Interviewer: A lone arginine sits on a helix at this site, beside a patch rich in methionine. The target is a bacterial SCP2 domain-containing protein, and the binder is a nanobody.

The target sequence: MEDRMAYKFLSEDWIKAYAEEWNKNEKLMNDLKNFSASIKYYVEGKENDAVELIIEKGKAVSAGKADPNKRYDFELWASLENWKKLATGEMGPRAAMLTKRLKFKGSMITAMKYMGAFEESLKMMGRVPTVWDV

The starting nanobody: QVQLVETGGGLVQAGGSLRLSCAASGNVPRNVAMGWYRQAPGKQRELVAAISRSGKTAYADSVQGRFTISRDNAKNAVYLQMNSLTPEDTAVYFCNAVPEYWDGGDDLFDYWGQGTQVTVSS

Folding the sequences together gives this model.
Amino acid sequence: MEDRMAYKFLSEDWIKAYAEEWNKNEKLMNDLKNFSASIKYYVEGKENDAVELIIEKGKAVSAGKADPNKRYDFELWASLENWKKLATGEMGPRAAMLTKRLKFKGSMITAMKYMGAFEESLKMMGRVPTVWDV
Amino acid sequence: QVQLVETGGGLVQAGGSLRLSCAASGNVPRNVAMGWYRQAPGKQRELVAAISRSGKTAYADSVQGRFTISRDNAKNAVYLQMNSLTPEDTAVYFCNAVPEYWDGGDDLFDYWGQGTQVTVSS
Repeated sequence: MEDRMAYKFLSEDWIKAYAEEWNKNEKLMNDLKNFSASIKYYVEGKENDAVELIIEKGKAVSAGKADPNKRYDFELWASLENWKKLATGEMGPRAAMLTKRLKFKGSMITAMKYMGAFEESLKMMGRVPTVWDV
Repeated sequence: QVQLVETGGGLVQAGGSLRLSCAASGNVPRNVAMGWYRQAPGKQRELVAAISRSGKTAYADSVQGRFTISRDNAKNAVYLQMNSLTPEDTAVYFCNAVPEYWDGGDDLFDYWGQGTQVTVSS
């Protein structure tokens, strides 16, 4: 099991595997059926290694390296340790933002509207076989 | 440092209307988004509607077309006009204020009112 394909957290291959898991999650896609956005993710201090996920009407339609010249609707970043807590559900995204353990750029109105789906999407990171020692 | 006070709740018959008001006082930040959440017994608190300082809105699907959020920036007040009410709208309604946009800085806030009861009888 631990010798299966595992991806370095938030690498290009990791975000592509994450997009595949996103598209298997029918509840998430339905909850986000009116949501379209570009999202950038990175580990705090490693923005040059950021990845992107493009969502159209709840479906992940593109995933890969982030474009440093592109403006994203949302950017999320945290320490590696805090990313682990978010991915396991040990820490919820609203509480993590209030304690500055999850950093966020974007529309707060949109984030609040979709907070439940946002939480599910972060827990879903745990479905990707992941190498956390980066 | 910011206080939110809701008014306008009460008992109303199905099909009726109510208007909720929320006034923010204290040192209210310039770039604030305001909104309404509700919580029915045994359920999680859910967004009802939110509005930015410029008037951009978001609504829960369950209230779209029946509820209208508006704000008065001069009074730091937000309003929720609730039409065509049904018993499923029965809940405590909470006013909330957050920054309109956050860039990860030290200016994050999350203020809540104490709530106002809305009860819709059949």

What kind of evidence do we have?

Designer: Every structure and outcome here is predicted, with no binding measured. Numbering runs sequentially along each chain, not by an antibody scheme. Substitutions are always in the binder, and each variant is compared with the parent sequence, the best design so far.

Interviewer: Leucine 108 in CDR3 rests against the target's Met97 and Leu98. Would changing leucine 108 to alanine strengthen the grip?

Designer: Yes, predicted binding strengthens, and this becomes the parent sequence. Alanine only grazes target Leu98 and Lys100, but binder Trp102 now reaches that leucine and makes a backbone hydrogen bond with target Phe104. The smaller side chain may let the loop settle closer.

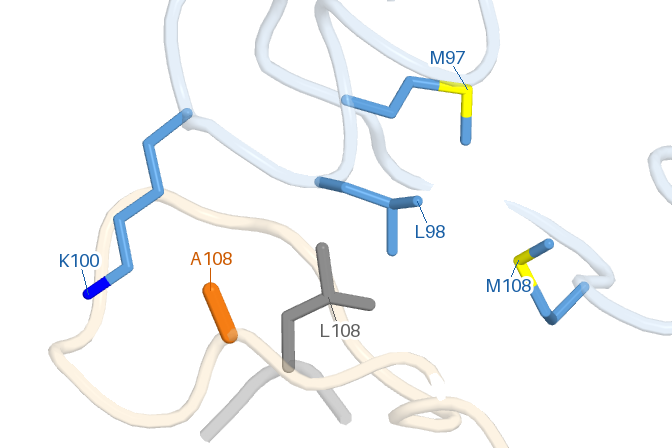
Leucine 108 (gray) to alanine (orange), with target Met97, Leu98, Lys100 and Met108 in blue. Throughout, dashed lines are the polar contacts of just the one model drawn; some don't hold up in repeat predictions, and the text doesn't count them.

Interviewer: Aspartate 106 in CDR3 has a salt bridge and a backbone hydrogen bond to target Lys100. Is binding enhanced by aspartate 106 to proline?

Designer: No, it is essentially unaltered in the prediction. Proline gives up those bonds and merely brushes the lysine, so the charge pair seems dispensable.

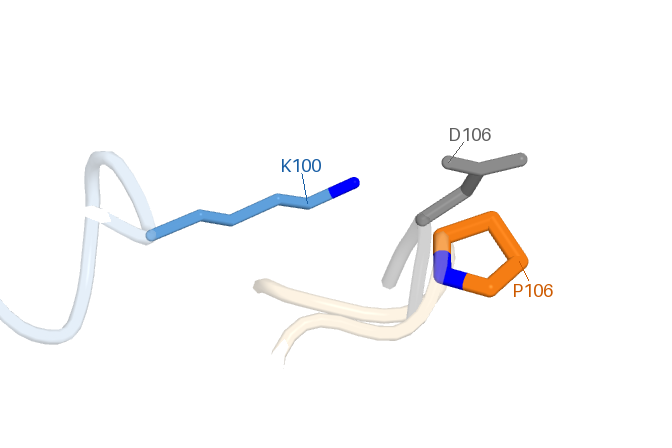
Aspartate 106 to proline, beside target Lys100.

Interviewer: Characterise the outcome of phenylalanine 109 to leucine, at a CDR3 position in slight contact with target Leu98.

Designer: Predicted binding is badly impaired. Leucine makes no lasting contact, binder Tyr37 and Asn96 lose their hydrogen bonds to target Arg94, and binder Asp61 loses its salt bridge to target Lys113. The ring may brace the binding surface from within.

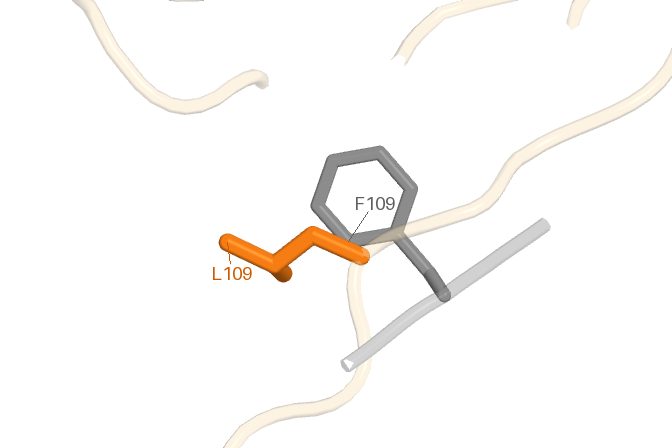
Phenylalanine 109 to leucine, with no target residue near enough to draw.

Interviewer: Glycine 35 in CDR1 just meets target Met112. Is binding better after glycine 35 to leucine, or not?

Designer: Not better; the model leaves it about unchanged. Leucine packs against that methionine, but binder Leu47 and Ala50 stop doing so, which looks like an even trade.

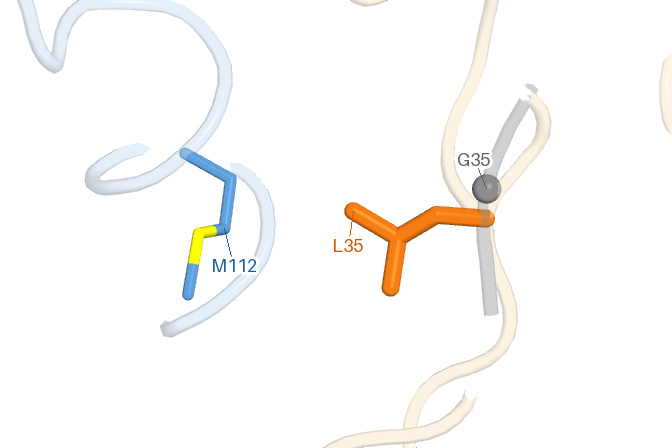
Glycine 35 to leucine, beside target Met112.

Interviewer: Take glutamate 100 to aspartate, aspartate 106 to proline and aspartate 110 to tyrosine, all in CDR3. The first skims target Gly106 and Met108, the second pairs with target Lys100, and the third forms a salt bridge with target Arg94 and leans on target Leu98. How does this variant compare?

Designer: Its predicted affinity falls short of the parent's. Binder Asp100 gains a backbone bond to target Met108, but the tyrosine cannot replace the salt bridge, and binder Tyr37 and Asn96 also release the arginine. Proline alone is neutral, so I suspect the tyrosine, though it isn't isolated.

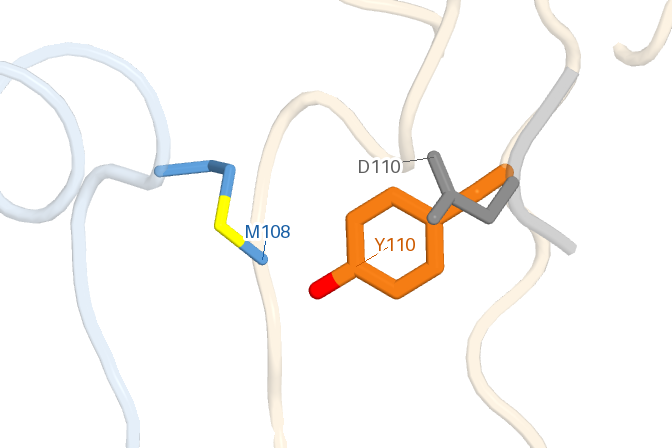
Aspartate 110 to tyrosine near target Met108, with the old binder laid onto the new pose.

Interviewer: Threonine 57 to phenylalanine, at a CDR2 position grazing target Ile109: keep or toss?

Designer: Either, as computed binding hardly moves, so the parent stays. The ring also only grazes the isoleucine, where binder Ala33 and Ser52 take over the packing from Ala50 and Ala58. The added bulk apparently finds nothing to fill.

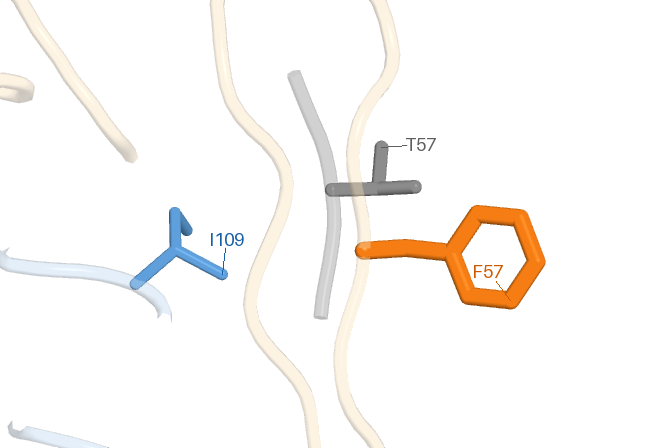
Threonine 57 to phenylalanine, beside target Ile109.

Interviewer: Asparagine 96 in CDR3 hydrogen-bonds to target Arg94. Would asparagine 96 to tryptophan tighten the hold?

Designer: No, the predicted hold is far weaker, and the binder cannot be placed with confidence. A large, rigid ring may simply not fit beside the arginine.

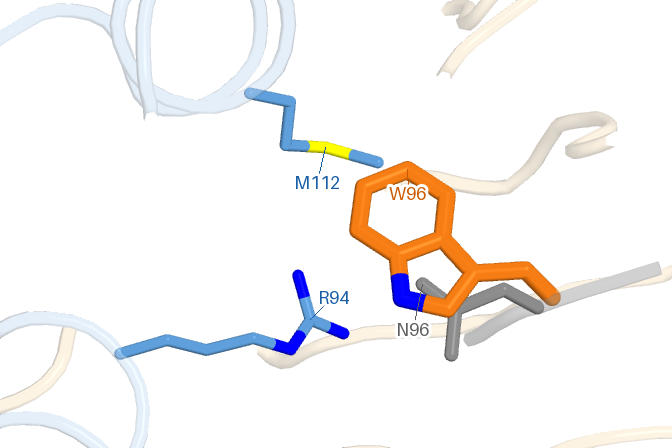
Asparagine 96 to tryptophan, laid onto the parent's pose, with target Arg94 and Met112.

Interviewer: Consider serine 52 to aspartate in CDR2, with asparagine 96 to arginine and glycine 105 to serine in CDR3. The serine brushes target Ile109, the asparagine bonds to target Arg94, and the glycine's backbone bonds to target Lys100. Is binding enhanced?

Designer: No, modelled binding is much the same, although the pose shifts. Binder Asp52 packs against the isoleucine, while the bonds from positions 96 and 105 disappear. Gains may offset losses, so the asparagine is not indispensable in every setting.

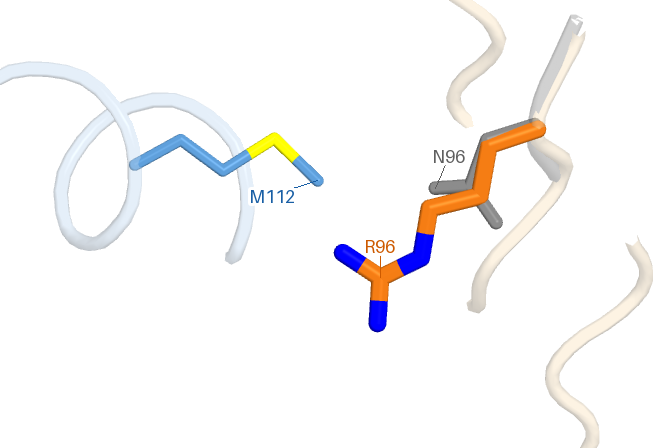
Asparagine 96 to arginine near target Met112, with the old binder laid onto the new pose.

Interviewer: Characterise glycine 35 to arginine, alanine 50 to isoleucine and serine 52 to arginine together. The alanine, in CDR2, nestles against target Ile109 and Met112, while the glycine skims that methionine and the serine that isoleucine.

Designer: Binding is predicted to be severely impaired. The pose moves, the new side chains make only glancing contact, and binder Leu47 leaves target Met112 and Lys113. Extra bulk and positive charge may both suit this greasy, lysine-flanked helix poorly.

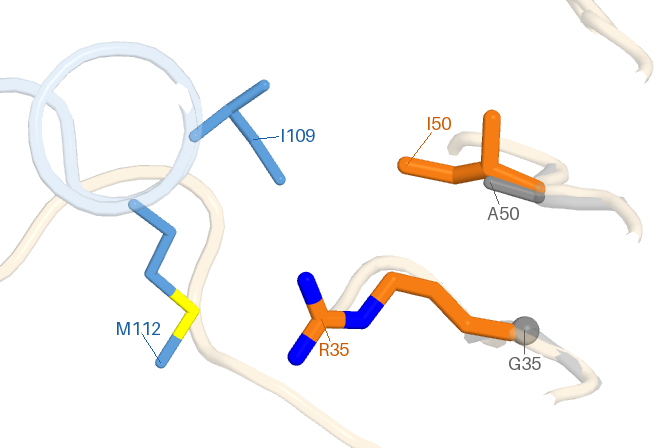
Alanine 50 to isoleucine and glycine 35 to arginine near target Ile109 and Met112, with the old binder laid onto the new pose.

Interviewer: Lysine 56 and threonine 57 in CDR2 lightly touch target Ile109, and aspartate 106 pairs with target Lys100. Is binding better after lysine 56 to methionine, threonine 57 to tryptophan and aspartate 106 to tryptophan?

Designer: It's far worse in the prediction. None of the new residues packs firmly, binder Ala50 and Ala58 leave the isoleucine, and binder Trp102 loses its backbone bond to target Phe104. Since proline is tolerated at 106, the lost charge alone is an unlikely explanation.

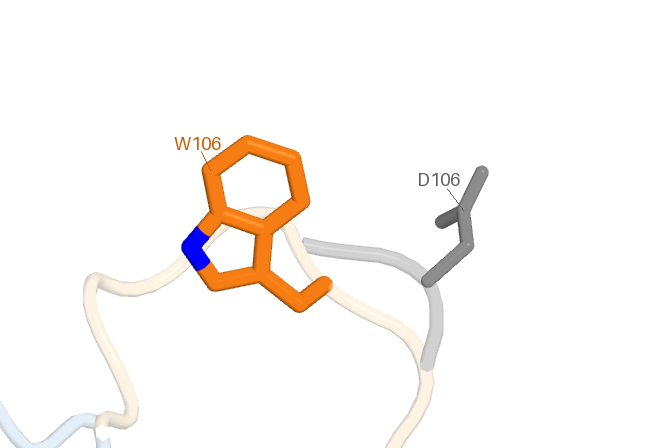
Aspartate 106 to tryptophan, with the old binder laid onto the new pose and no target residue near enough to draw.

Interviewer: How does alanine 33 to valine in CDR1, with proline 99 to threonine and glycine 104 to alanine in CDR3, compare with the parent? The alanine packs against target Met108, the proline skims it, and the glycine brushes target Lys100 and Lys103.

Designer: It is predicted to bind less well. Valine packs against target Ile109 and Met112, threonine still skims target Met108, and the new alanine engages target Lys103 and Phe104. However, binder Leu47, Ala50 and Ala58 lose packing along the target helix, which may outweigh those gains.

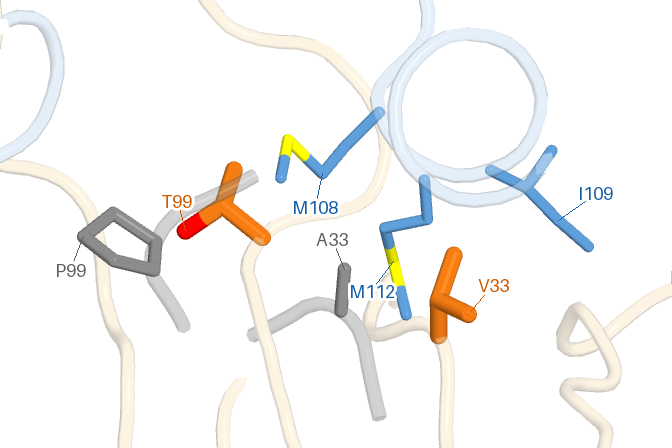
Alanine 33 to valine and proline 99 to threonine, with target Met108, Ile109 and Met112.

Interviewer: Glycine 35 grazes target Met112, isoleucine 51 in CDR2 grazes target Ile109, and aspartate 103 in CDR3 lies against target Trp77. Glycine 35 to phenylalanine, isoleucine 51 to tyrosine and aspartate 103 to methionine: keep or toss?

Designer: Toss; predicted binding worsens sharply, and no reliable pose emerges. The added rings could crowd the binder's face, but there are no trustworthy contacts to show it.

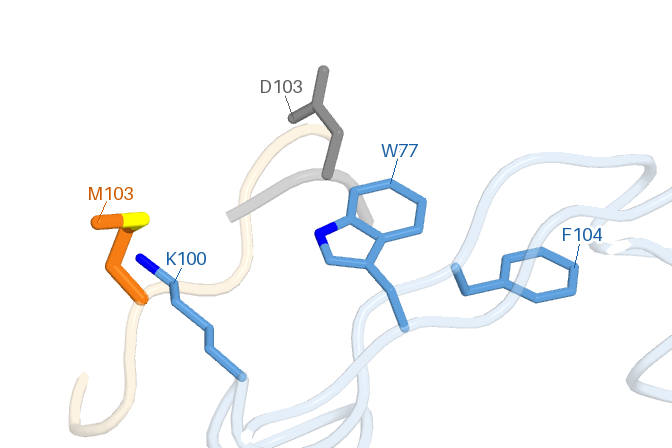
Aspartate 103 to methionine, laid onto the parent's pose, with target Trp77, Lys100 and Phe104.

Interviewer: Would glycine 35 to valine, tyrosine 59 to arginine and glycine 105 to glutamate strengthen the grip? Glycine 35 skims target Met112, while the backbones of the CDR2 tyrosine and glycine 105 bond to target Lys113 and Lys100 respectively.

Designer: No, the modelled grip weakens. Valine still just skims the methionine, the arginine and glutamate make no lasting contact, and binder Val98 leaves target Met108. Losing backbone bonds suggests the loops are displaced, though no single substitution can be blamed.

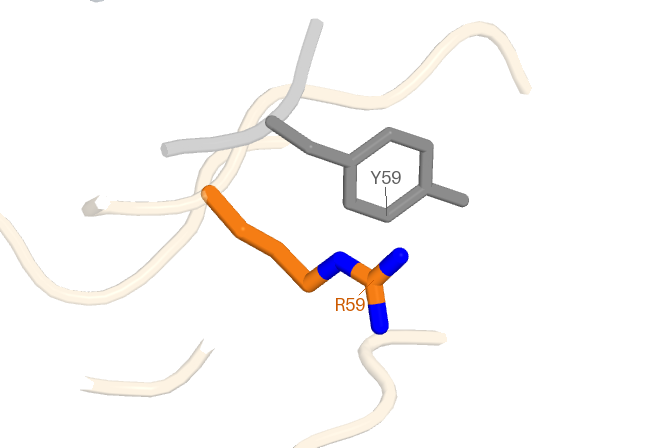
Tyrosine 59 to arginine, with no target residue near enough to draw.

Interviewer: Tryptophan 102 in CDR3 packs against target Met97, Leu98, Phe104 and Met108, and bonds backbone to backbone with that phenylalanine. Is binding enhanced by tryptophan 102 to phenylalanine?

Designer: Yes, it is enhanced in the prediction, and this becomes the parent sequence. The smaller ring keeps the backbone bond and the packing on both methionines and the leucine, and may fit this hydrophobic patch more comfortably. Binder Gly105 and Asp106 lose their bonds to target Lys100, again suggesting that these matter little.

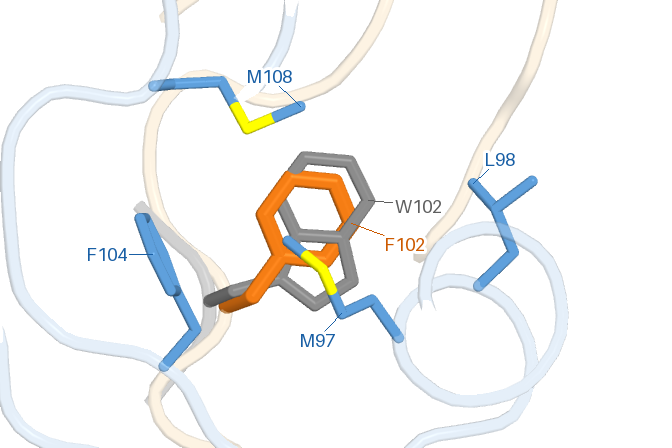
Tryptophan 102 to phenylalanine, among target Met97, Leu98, Phe104 and Met108.

Interviewer: Characterise isoleucine 51 to lysine, valine 98 to aspartate and glycine 104 to aspartate. The valine, in CDR3, sits against target Met108 and Met112, the isoleucine brushes target Ile109, and the glycine brushes target Lys100 and Lys103.

Designer: Computed binding is greatly impaired. Binder Asp98 gains a salt bridge to target Arg94 but gives up the methionines, Asp104 makes no lasting contact, and Lys51 remains marginal. A charge probably suits the greasy surroundings of position 98 badly, although the other substitutions may contribute.

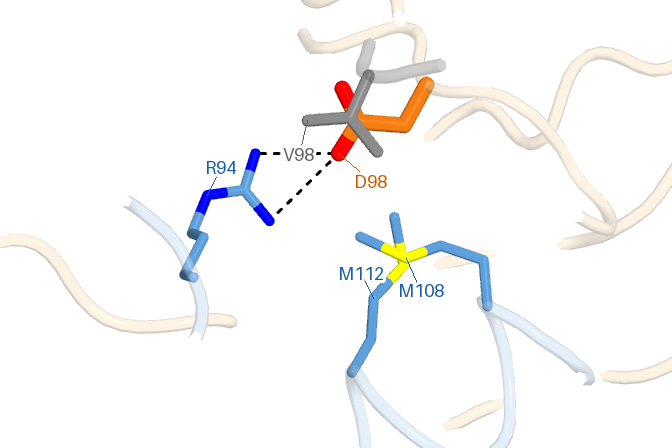
Valine 98 to aspartate, with target Arg94, Met108 and Met112.

Interviewer: Is binding better after valine 98 to isoleucine, proline 99 to threonine and aspartate 107 to proline, all in CDR3? The valine touches those same methionines, the proline skims target Met108, and the aspartate has no stable contact.

Designer: Better, yes, as predicted, and all three enter the parent sequence. Isoleucine keeps the methionines and also reaches target Leu98. Threonine still skims target Met108, and the new proline brushes target Lys100. Fuller packing or a stiffer loop could explain the gain, but the credit cannot be divided.

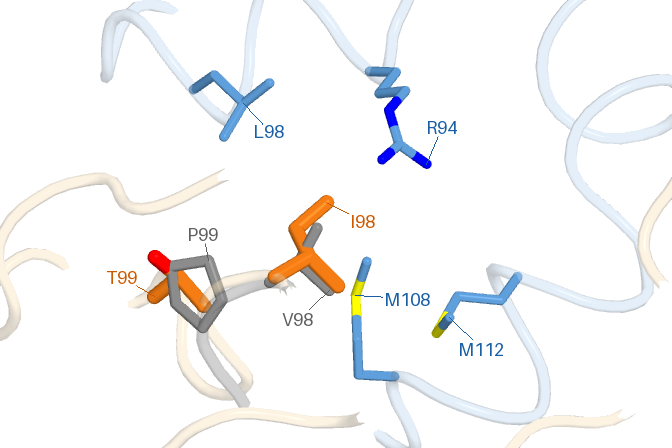
Valine 98 to isoleucine and proline 99 to threonine, with target Arg94, Leu98, Met108 and Met112.

Interviewer: Aspartate 106 now only grazes target Lys100. How does aspartate 106 to asparagine compare with the parent?

Designer: It matches the parent closely in predicted affinity and is not carried forward. Asparagine grazes the lysine too, so the charge seems to add little.

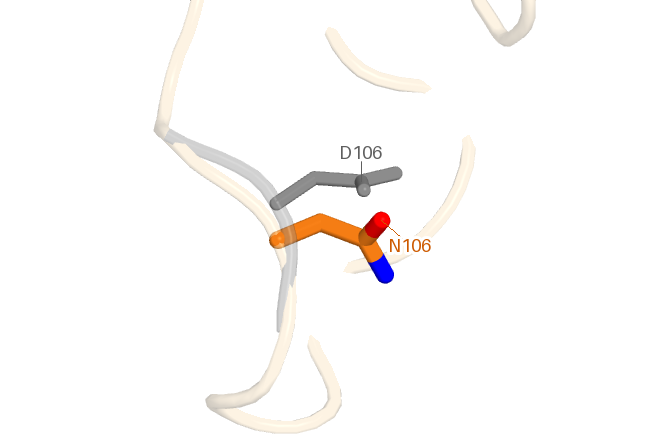
Aspartate 106 to asparagine, with no target residue near enough to draw.

Interviewer: Alanine 108 now packs against target Leu98. Alanine 108 to leucine: keep or toss?

Designer: Toss; predicted binding is much worse. Leucine touches target Met97 and Leu98, but binder Ile98 and Phe102 lose their packing on the latter. It seems to crowd out more useful neighbours, consistent with the earlier gain from alanine.

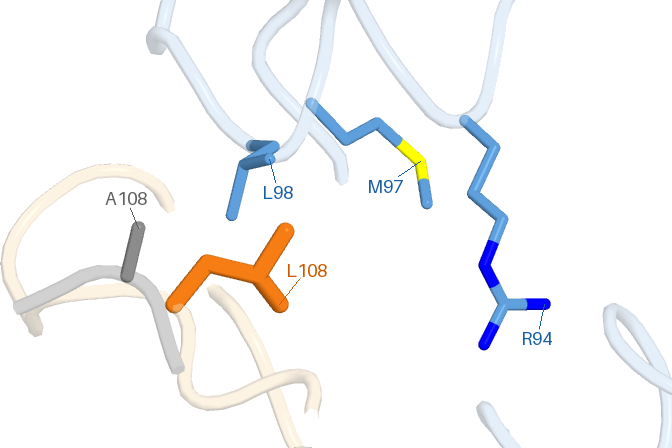
Alanine 108 to leucine, with target Arg94, Met97 and Leu98.

Interviewer: Which design comes out best?

Designer: The one carrying Ile98, Thr99, Phe102, Pro107 and Ala108. It is predicted to bind far better than the start, with a confidently modelled interface.

Its sequence: QVQLVETGGGLVQAGGSLRLSCAASGNVPRNVAMGWYRQAPGKQRELVAAISRSGKTAYADSVQGRFTISRDNAKNAVYLQMNSLTPEDTAVYFCNAITEYFDGGDPAFDYWGQGTQVTVSS

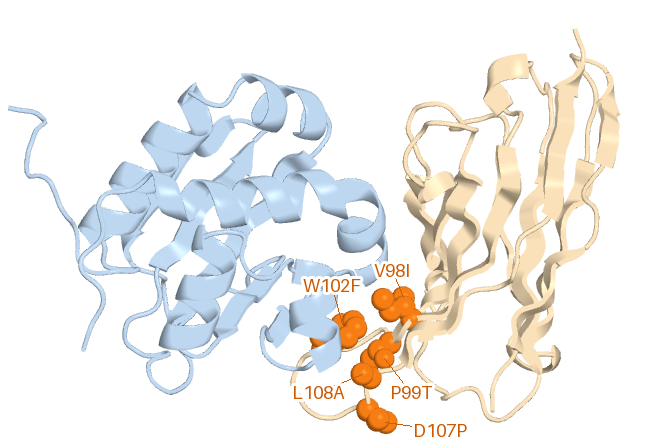
The final complex, with the target pale blue, the binder pale orange and the changed side chains as orange spheres.

Interviewer: What does this target want from a binder?

Designer: The predictions favor well-fitted hydrophobic side chains over sheer bulk. Binder Phe102 and Ile98 cover the patch formed by target Met97, Leu98, Phe104, Met108 and Met112, with a small alanine at 108 leaving them room. Binder Leu47, Ala50 and Ala58 lie along the helix bearing target Ile109, Met112 and Lys113, and binder Asp103 rests on target Trp77.

They also favor polar partners around the patch: binder Tyr37, Asn96 and Asp110 for target Arg94, and binder Asp61 and the Tyr59 backbone for target Lys113. Pairing with target Lys100 appears optional. In the binder, they argue against replacing Phe109 with leucine, putting tryptophan at 96 or leucine at 108, and, less certainly, placing a charge at 98 or several bulky residues in CDR1 and CDR2 at once.